# Reading a nanobody's grip on a bacterial SH3 domain-containing protein

The target is an SH3 domain-containing protein from Streptomyces, and the binder is a nanobody, a single small antibody domain.

Target sequence: MRKRTAVLSAFGAAVVALSVPTSAQAATWTPTKATQHAEIRECYRASCASTGVIFPEMPVWWSHYAYNSVGNKWYYVKNDNGNTGWVYCKNLTAGC

Starting nanobody: EVQLVESGGGLVQAGGSLRLSCVASGITLSKSPNAWYRQPPGNERDWVATIYKTKTYYADSVKGRFTVSRDNAKNTLYLQMNSLEPEDTATYYCWDYSNNIWGQGTLVTVSS

Residues are numbered sequentially along each chain as shown. Every structure here is a computed model, and the direction of each change in binding is likewise a prediction that no experiment has confirmed.

The site on the target mixes two kinds of surface. Val53, Phe55, Pro56 and Met58 form a greasy patch, while Glu39, Glu57, Asp80 and Asn81 add charge and polarity around it. In the starting model, the nanobody's Tyr97, in CDR3, is the busiest residue: it packs on the target's Val53, Phe55, Met58 and Asn81, and hydrogen-bonds to Asp80 and Asn81. Nearby, binder Trp95 packs on Val53. From CDR2, Tyr52 packs on Glu57 and Met58, Lys55 forms a salt bridge with Glu57, and Tyr57 lies against Pro56. Pro33 in CDR1 and the framework residues Tyr37 and Trp47 complete the contact.

Each variant below is compared with the reference, meaning the best design so far.

## 1. Tyr57Phe

Does the Tyr57Phe variant gain or lose affinity for the target compared with the reference? It is predicted to gain affinity, and it becomes the new reference.

Binder residue 57 sits in CDR2, where Tyr57 packs on the target's Pro56 and makes no hydrogen bond. Phe57 keeps that same packing. The change removes only a hydroxyl group with no visible partner, so a likely reason for the gain is that a purely greasy ring suits the proline better.

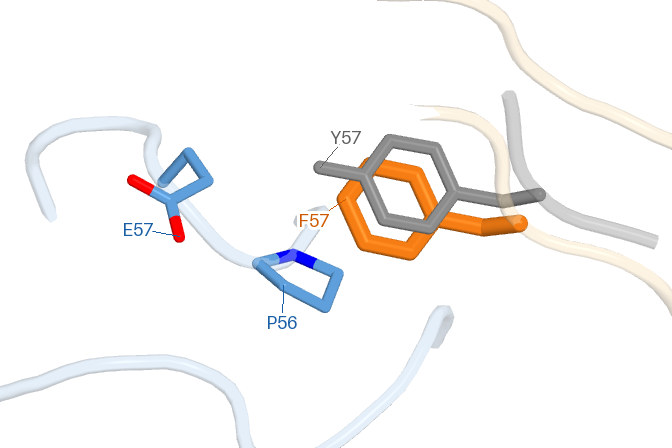
Tyr57Phe beside the target's Pro56 and Glu57, with the old side chain in gray, the new one in orange and the target's residues in blue. Here and below, any dashes link polar atoms that lie close in one sampled model; only those that persist from model to model count as bonds in the text.

## 2. Lys55Arg with Tyr97Trp

How does combining Lys55Arg and Tyr97Trp change binding to the target? It is predicted to erode binding badly, so the reference stays as it was.

In the reference, binder Lys55 pairs with the target's Glu57, and Tyr97 packs on Val53, Met58, Asn79 and Asn81 while hydrogen-bonding to Asn79, Asp80 and Asn81. With both changes in place, the model no longer settles on a reliable way for the nanobody to dock. Arginine keeps lysine's positive charge, so the bulkier tryptophan may be the greater problem, but the two changes were not separated.

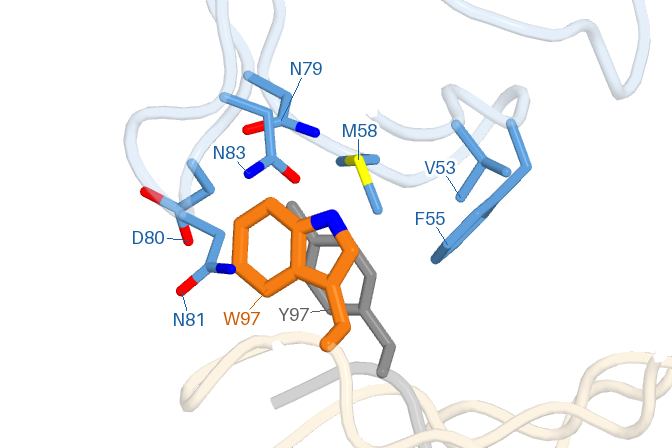
Tyr97Trp among the target's Val53, Phe55, Met58, Asn79, Asp80, Asn81 and Asn83.

## 3. Thr50Leu

Is Thr50Leu a gain or a loss for binding? Seemingly a loss, and a large one by prediction; the reference is unchanged.

Binder Thr50, in CDR2, packs on the target's Phe55. Leucine is greasier, which might sound ideal beside an aromatic ring, yet the docked arrangement becomes uncertain. Leucine is also larger than threonine, and the likeliest explanation is that this spot has little room to spare.

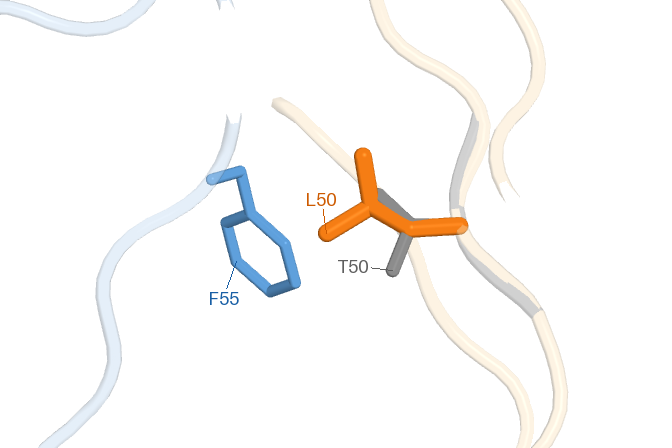
Thr50Leu beside the target's Phe55, with the variant laid onto the earlier design's pose.

## 4. Phe57Ser with Tyr97Phe

Does the variant carrying Phe57Ser and Tyr97Phe gain or lose affinity against the reference? It is predicted to lose a great deal of affinity, and neither change is kept.

Phe57 supplies the ring against the target's Pro56, and serine has no ring to offer. Phe97 keeps its ring but lacks the hydroxyl of Tyr97, which sits among the polar target residues Asn79, Asp80 and Asn81. The model finds no dependable pose for the pair. Either loss could plausibly hurt, and this variant cannot say which matters more.

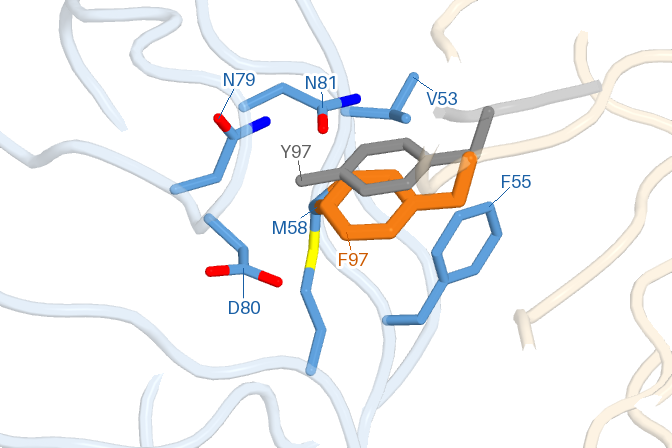
Tyr97Phe among the target's Val53, Phe55, Met58, Asn79, Asp80 and Asn81.

## 5. Thr50Val with Asn99Lys

What do Thr50Val and Asn99Lys together do to binding? They are predicted to boost it, and both are carried forward in a new reference.

Val50 packs on the target's Phe55, just as Thr50 did. Residue 99, in CDR3, has no steady contact with the target either before or after. Elsewhere the model even loses a little: Tyr37 drops its hydrogen bond to Glu39, and Tyr97 no longer packs on Asn79. The contacts therefore don't account for the gain. Valine is greasier than threonine at nearly the same size, which may help beside Phe55, but the credit cannot be divided between the two changes.

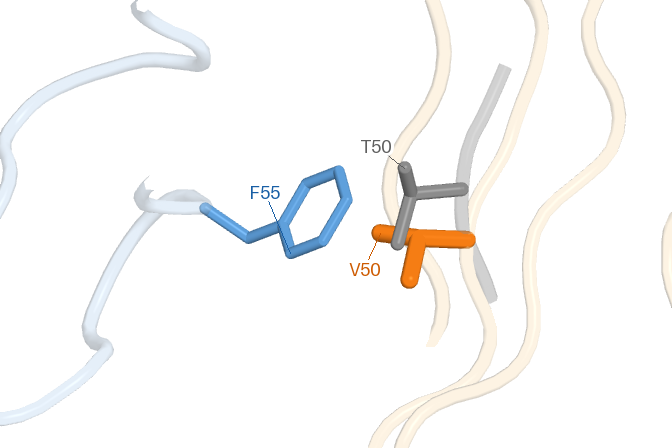
Thr50Val beside the target's Phe55.

## 6. Phe57His with Tyr97Asn

Would Phe57His plus Tyr97Asn count as a gain or a loss? Seemingly a loss, according to the prediction, and the reference holds.

The nanobody shifts on the target. His57 packs on His37, Phe55 and Pro56 and hydrogen-bonds to Glu57. Asn97 hydrogen-bonds to Asn83 and to the backbone of Val53, but gives up Tyr97's packing on Met58 and Asn81 and its bonds to Asn79, Asp80 and Asn81. Binder Pro33 and Tyr37 pick up contacts, while Trp47 and Trp95 leave Phe55 and Lys55 loses its salt bridge. One reading is that asparagine, small and without a ring, cannot fill tyrosine's place.

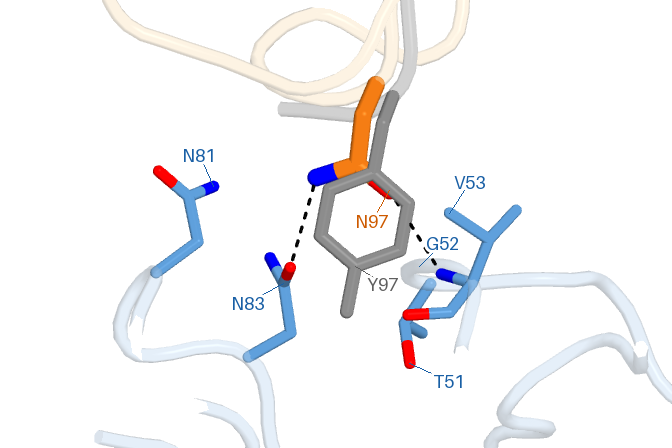
Tyr97Asn near the target's Thr51, Gly52, Val53, Asn81 and Asn83, with the old binder laid onto the new pose.

## 7. Tyr97Ser with Ser98Leu

Does the Tyr97Ser and Ser98Leu variant gain or lose affinity? A large loss of affinity is predicted, leaving the reference in place.

Tyr97 is the reference's main CDR3 contact, while its neighbor Ser98 only grazes the target's Asn81. The variant moves the greasy side chain one position along and leaves a small polar one at 97. No trustworthy docked pose results. Serine can still hydrogen-bond but has no ring to pack on Met58, which may be the costlier loss.

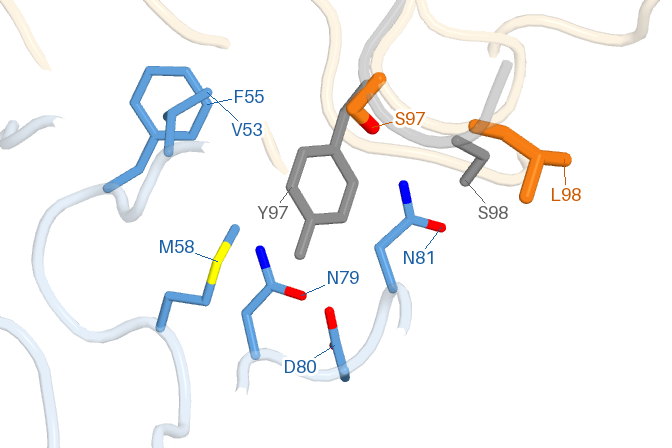
Tyr97Ser and Ser98Leu near the target's Val53, Phe55, Met58, Asn79, Asp80 and Asn81, with the variant laid onto the earlier design's pose.

## 8. Tyr97Trp with Ser98Asp

How do Tyr97Trp and Ser98Asp change binding? The prediction is that they erode it severely, so nothing is carried forward.

Tryptophan again replaces Tyr97 beside Met58 and Asn81, this time with a negatively charged neighbor in place of Ser98. The model cannot place the nanobody with confidence. Asp98 would bring negative charge near the target's own Asp80, a possible source of repulsion, though the larger ring at 97 could be equally to blame.

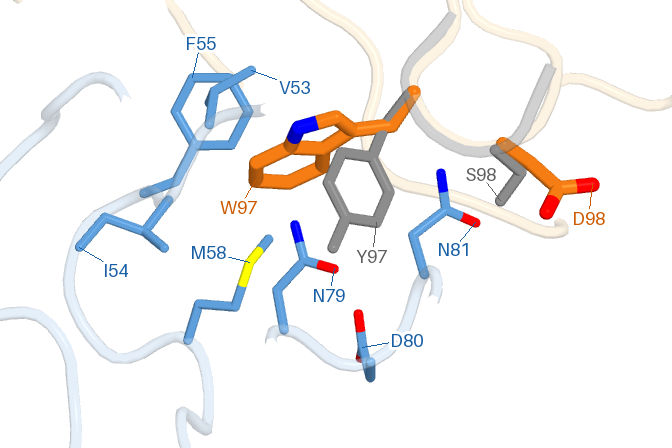
Tyr97Trp and Ser98Asp near the target's Val53, Ile54, Phe55, Met58, Asn79, Asp80 and Asn81, with the variant laid onto the earlier design's pose.

## 9. Tyr97Leu with Ser98Gln

Gain or loss: which does Tyr97Leu with Ser98Gln look like? Seemingly a loss, predicted to be large, and the reference remains.

Leucine could in principle still pack on the target's Met58, but it cannot make the side-chain hydrogen bonds that Tyr97 makes to its polar neighbors. Gln98 brings a longer polar side chain to a position with only slight contact. The docked pose is lost from the model. The missing polar group at 97 is a reasonable suspect, not a proven one.

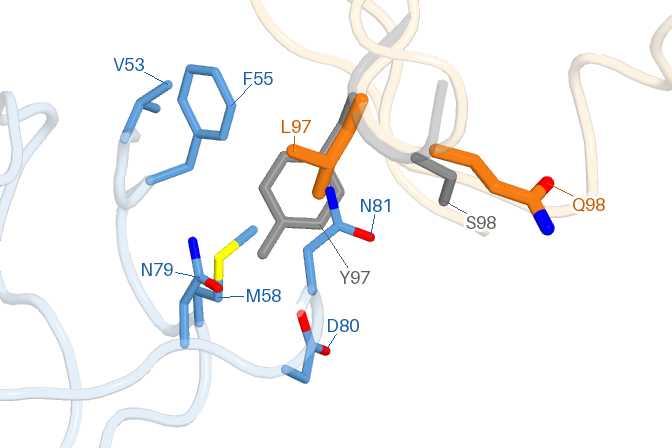
Tyr97Leu and Ser98Gln near the target's Val53, Phe55, Met58, Asn79, Asp80 and Asn81, with the variant laid onto the earlier design's pose.

## 10. Ala35Arg

Compared with the reference, does the Ala35Arg variant gain or lose affinity? It is predicted to lose affinity heavily, and Ala35 stays.

Binder Ala35, in CDR1, makes only marginal contact with the target's Phe55. Arginine puts a long, charged side chain where a tiny neutral one had been, and the model can no longer settle on a pose. Since this change was made alone, the predicted loss belongs to it; bulk and charge beside a greasy residue are the probable cause.

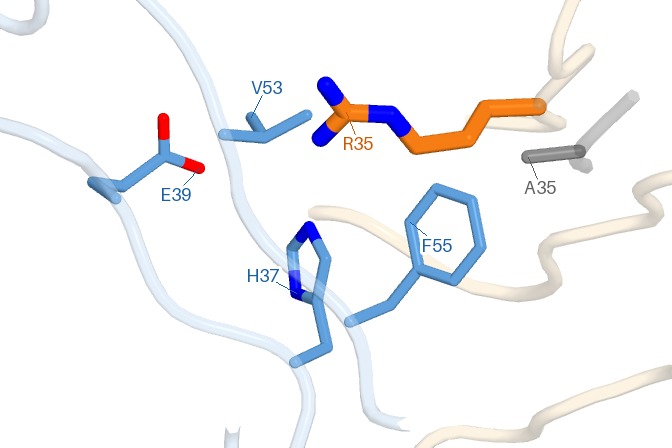
Ala35Arg near the target's His37, Glu39, Val53 and Phe55.

## 11. Val50Thr with Phe57His

What happens to binding with Val50Thr and Phe57His? It is predicted to be eroded, plainly though not drastically, and the reference stands.

Thr50 keeps its packing on the target's Phe55 and adds a hydrogen bond to His37. His57 still packs on Pro56 and Glu57 and also hydrogen-bonds to Glu57. Pro33 gains Phe55 and Met58, and Tyr37 regains Glu39, but Trp47 leaves Phe55 and the salt bridge from Lys55 disappears. Added hydrogen bonds evidently don't guarantee a better prediction. Histidine is more polar than phenylalanine, which may suit the proline less well.

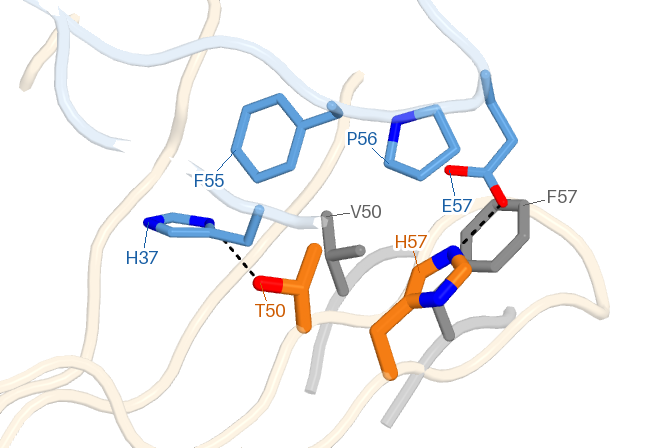
Phe57His and Val50Thr near the target's His37, Phe55, Pro56 and Glu57.

## 12. Val50Thr with Phe57Met

Is the pairing of Val50Thr and Phe57Met a gain or a loss? Seemingly neither: the prediction is a wash, and the reference is retained.

Thr50 again packs on Phe55 and hydrogen-bonds to the target's His37. Met57 packs on Gln36, Phe55 and Pro56. Pro33 gains Phe55 and Met58, and Tyr37 gains a hydrogen bond to His37, while Trp47's packing on Phe55 and Lys55's salt bridge are lost. Methionine is long and greasy, so it may stand in for the phenylalanine ring tolerably well.

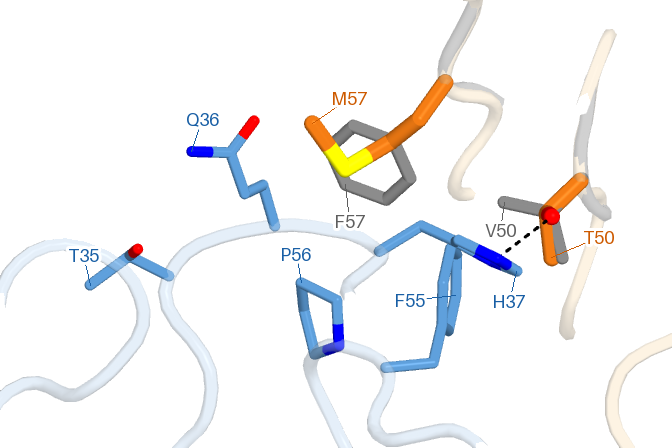
Phe57Met and Val50Thr near the target's Thr35, Gln36, His37, Phe55 and Pro56, with the old binder laid onto the new pose.

## 13. Tyr97Arg with Ser98Asn

Does putting in Tyr97Arg and Ser98Asn gain or lose affinity? The variant is predicted to lose affinity by a wide margin, so the reference is untouched.

Arginine's positive charge might be expected to appreciate the target's Asp80, which Tyr97 already reaches with a hydrogen bond. Even so, the model offers no convincing pose. Any attraction of charge apparently fails to make up for the lost aromatic ring, though Ser98Asn may contribute too.

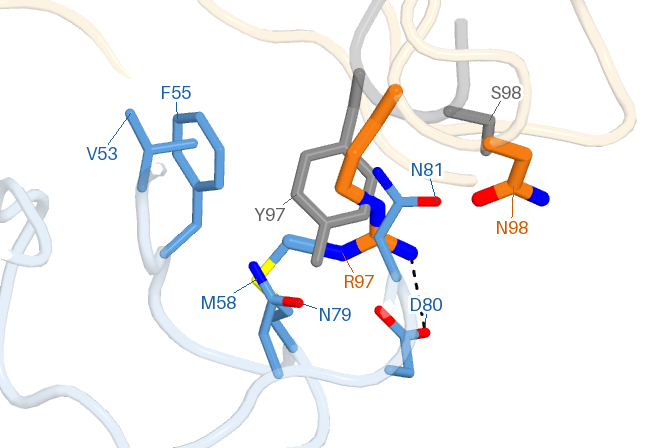
Tyr97Arg and Ser98Asn near the target's Val53, Phe55, Met58, Asn79, Asp80 and Asn81.

## 14. Phe57Ile

How does Phe57Ile alter binding? It is predicted to erode it strongly, and Phe57 is kept.

In the reference, Phe57 packs on the target's Pro56 and Glu57. Isoleucine is greasy too, but the docked pose falls apart in the model. With no second change to share the blame, greasiness alone looks insufficient here. Isoleucine has no flat ring and is shorter than methionine, so it may cover the proline poorly.

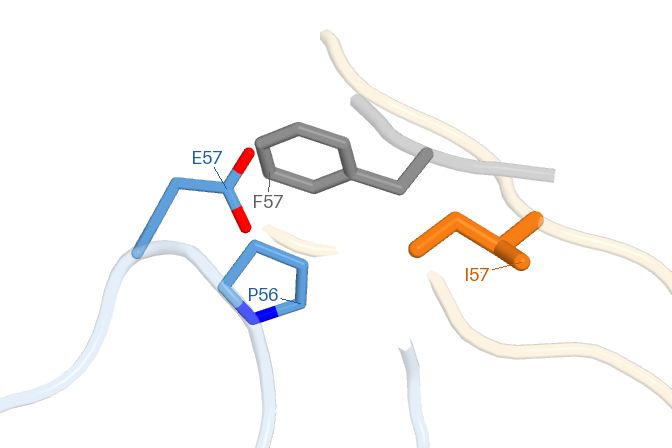
Phe57Ile beside the target's Pro56 and Glu57.

## 15. Phe57Tyr with Tyr97Asp

Are Phe57Tyr and Tyr97Asp together a gain or a loss? Seemingly a loss, and a big one in the prediction; the reference persists.

Residue 57 returns to its starting identity, but in a shifted pose where it packs on the target's His37 and Phe55 instead of Pro56. Asp97 hydrogen-bonds to Asn79, Asn81 and Asn83, and its backbone bonds to Asn83. Pro33 gains packing, yet Trp47 and Trp95 leave Phe55, and Tyr52 leaves Met58. Aspartate is small and charged, so it probably cannot replace tyrosine's packing, however many polar partners it finds.

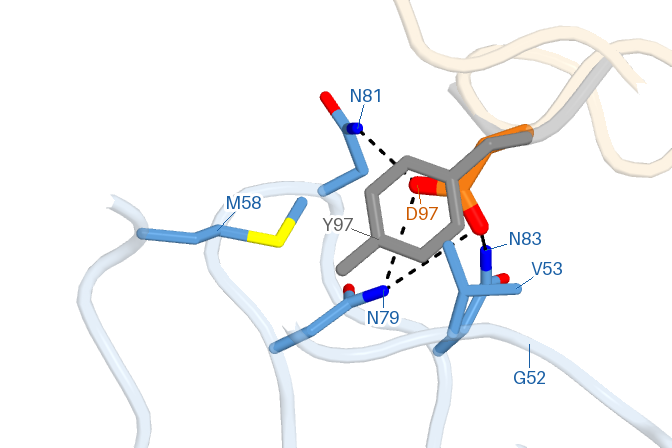
Tyr97Asp near the target's Gly52, Val53, Met58, Asn79, Asn81 and Asn83, with the old binder laid onto the new pose.

## 16. Lys55Asn with Tyr97Leu

Does the Lys55Asn and Tyr97Leu variant gain or lose affinity relative to the reference? It is predicted to lose much of its affinity, and the reference carries on.

Asparagine is neutral, so it cannot keep Lys55's salt bridge with the target's Glu57. Leucine at 97 again lacks both the ring and the polar group of tyrosine. The model shows no dependable docking. Leu97 has now fared badly beside two different partners, which makes it a likely contributor, but not an isolated cause.

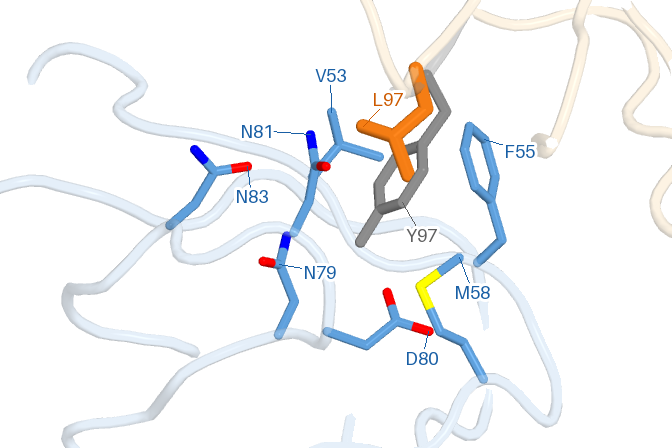
Tyr97Leu near the target's Val53, Phe55, Met58, Asn79, Asp80, Asn81 and Asn83, with the variant laid onto the earlier design's pose.

## 17. Thr54Arg with Lys55Gly

What do Thr54Arg and Lys55Gly do to binding? They are predicted to boost it greatly, and both enter the reference.

Before, Thr54 had no steady contact and Lys55 held the salt bridge to Glu57. Now Arg54 packs on the target's Glu57 and Pro59, while Gly55 touches nothing steadily. Tyr52 moves its packing from Met58 to Phe55, and its side chain hydrogen-bonds to the backbone of Pro56 and Met58. The positive charge near Glu57 has in effect moved one position along the loop, which may be part of the benefit. The two changes came together, so neither can claim the gain alone.

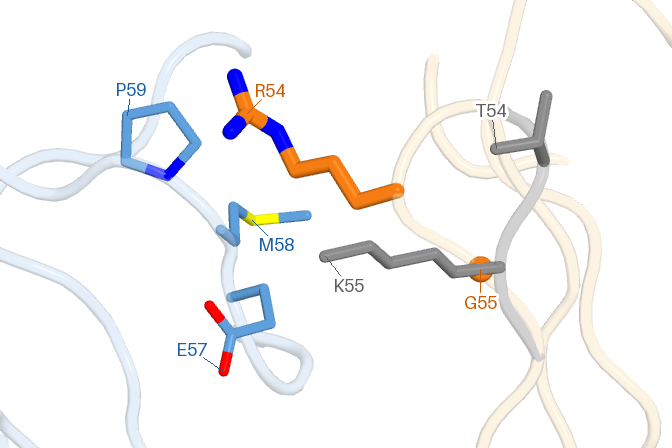
Thr54Arg and Lys55Gly near the target's Glu57, Met58 and Pro59, with the old binder laid onto the new pose.

## The best design

The best predicted design is this last reference, which differs from the start by Thr50Val, Thr54Arg, Lys55Gly, Tyr57Phe and Asn99Lys. Its computed affinity is far better than the starting design's, and its modelled interface is confident.

Final nanobody: EVQLVESGGGLVQAGGSLRLSCVASGITLSKSPNAWYRQPPGNERDWVAVIYKRGTFYADSVKGRFTVSRDNAKNTLYLQMNSLEPEDTATYYCWDYSKNIWGQGTLVTVSS

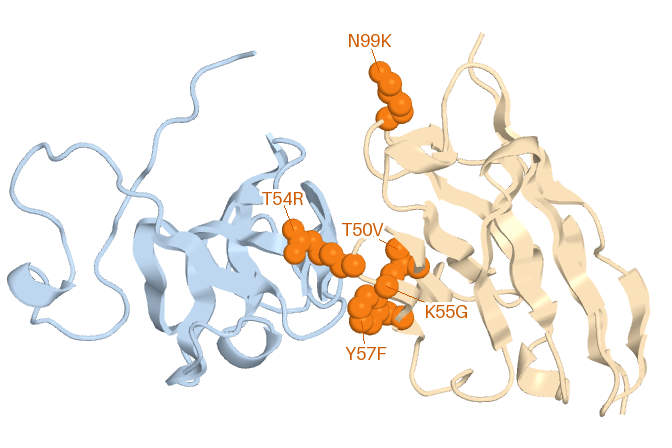
The whole final complex, with the target in pale blue, the binder in pale orange and the side chains that differ from the start as orange spheres.

## What this target wants from a binder

The predictions favor a binder that covers the greasy patch around the target's Phe55, Pro56 and Met58 while answering the polar groups at its edges.

At binder position 97, they favor tyrosine, which combines a ring for Val53 and Met58 with hydrogen bonds to Asn79 and Asp80. Every replacement tried was predicted to be worse, whether aromatic, greasy, small or charged. Each came with a second change, so the pattern is strong but no single swap is proven. Changes at 98 were never tested apart from 97.

Position 57 wants a greasy side chain of the right shape against Pro56. Phenylalanine is favored over tyrosine, methionine seems tolerable, and isoleucine is best avoided. Histidine and serine also did poorly, though always in company.

Position 50 calls for something compact against Phe55. Valine and threonine both appear workable, while leucine is predicted to be harmful. Position 35 should stay small; arginine there is a clear thing to avoid.

Near Glu57, a positive charge looks useful, and the predictions favor arginine at 54 with glycine at 55, taken as a pair. Tyr52, Trp47, Trp95 and Pro33 also line the final interface, but none was varied, so keeping them is the cautious choice and not a tested lesson. Nor do the contacts explain what Lys99 adds, if anything.

The broadest lesson is that counting hydrogen bonds can mislead. Several variants gained new ones and were still predicted to bind less well, so fit against the greasy patch deserves at least equal attention.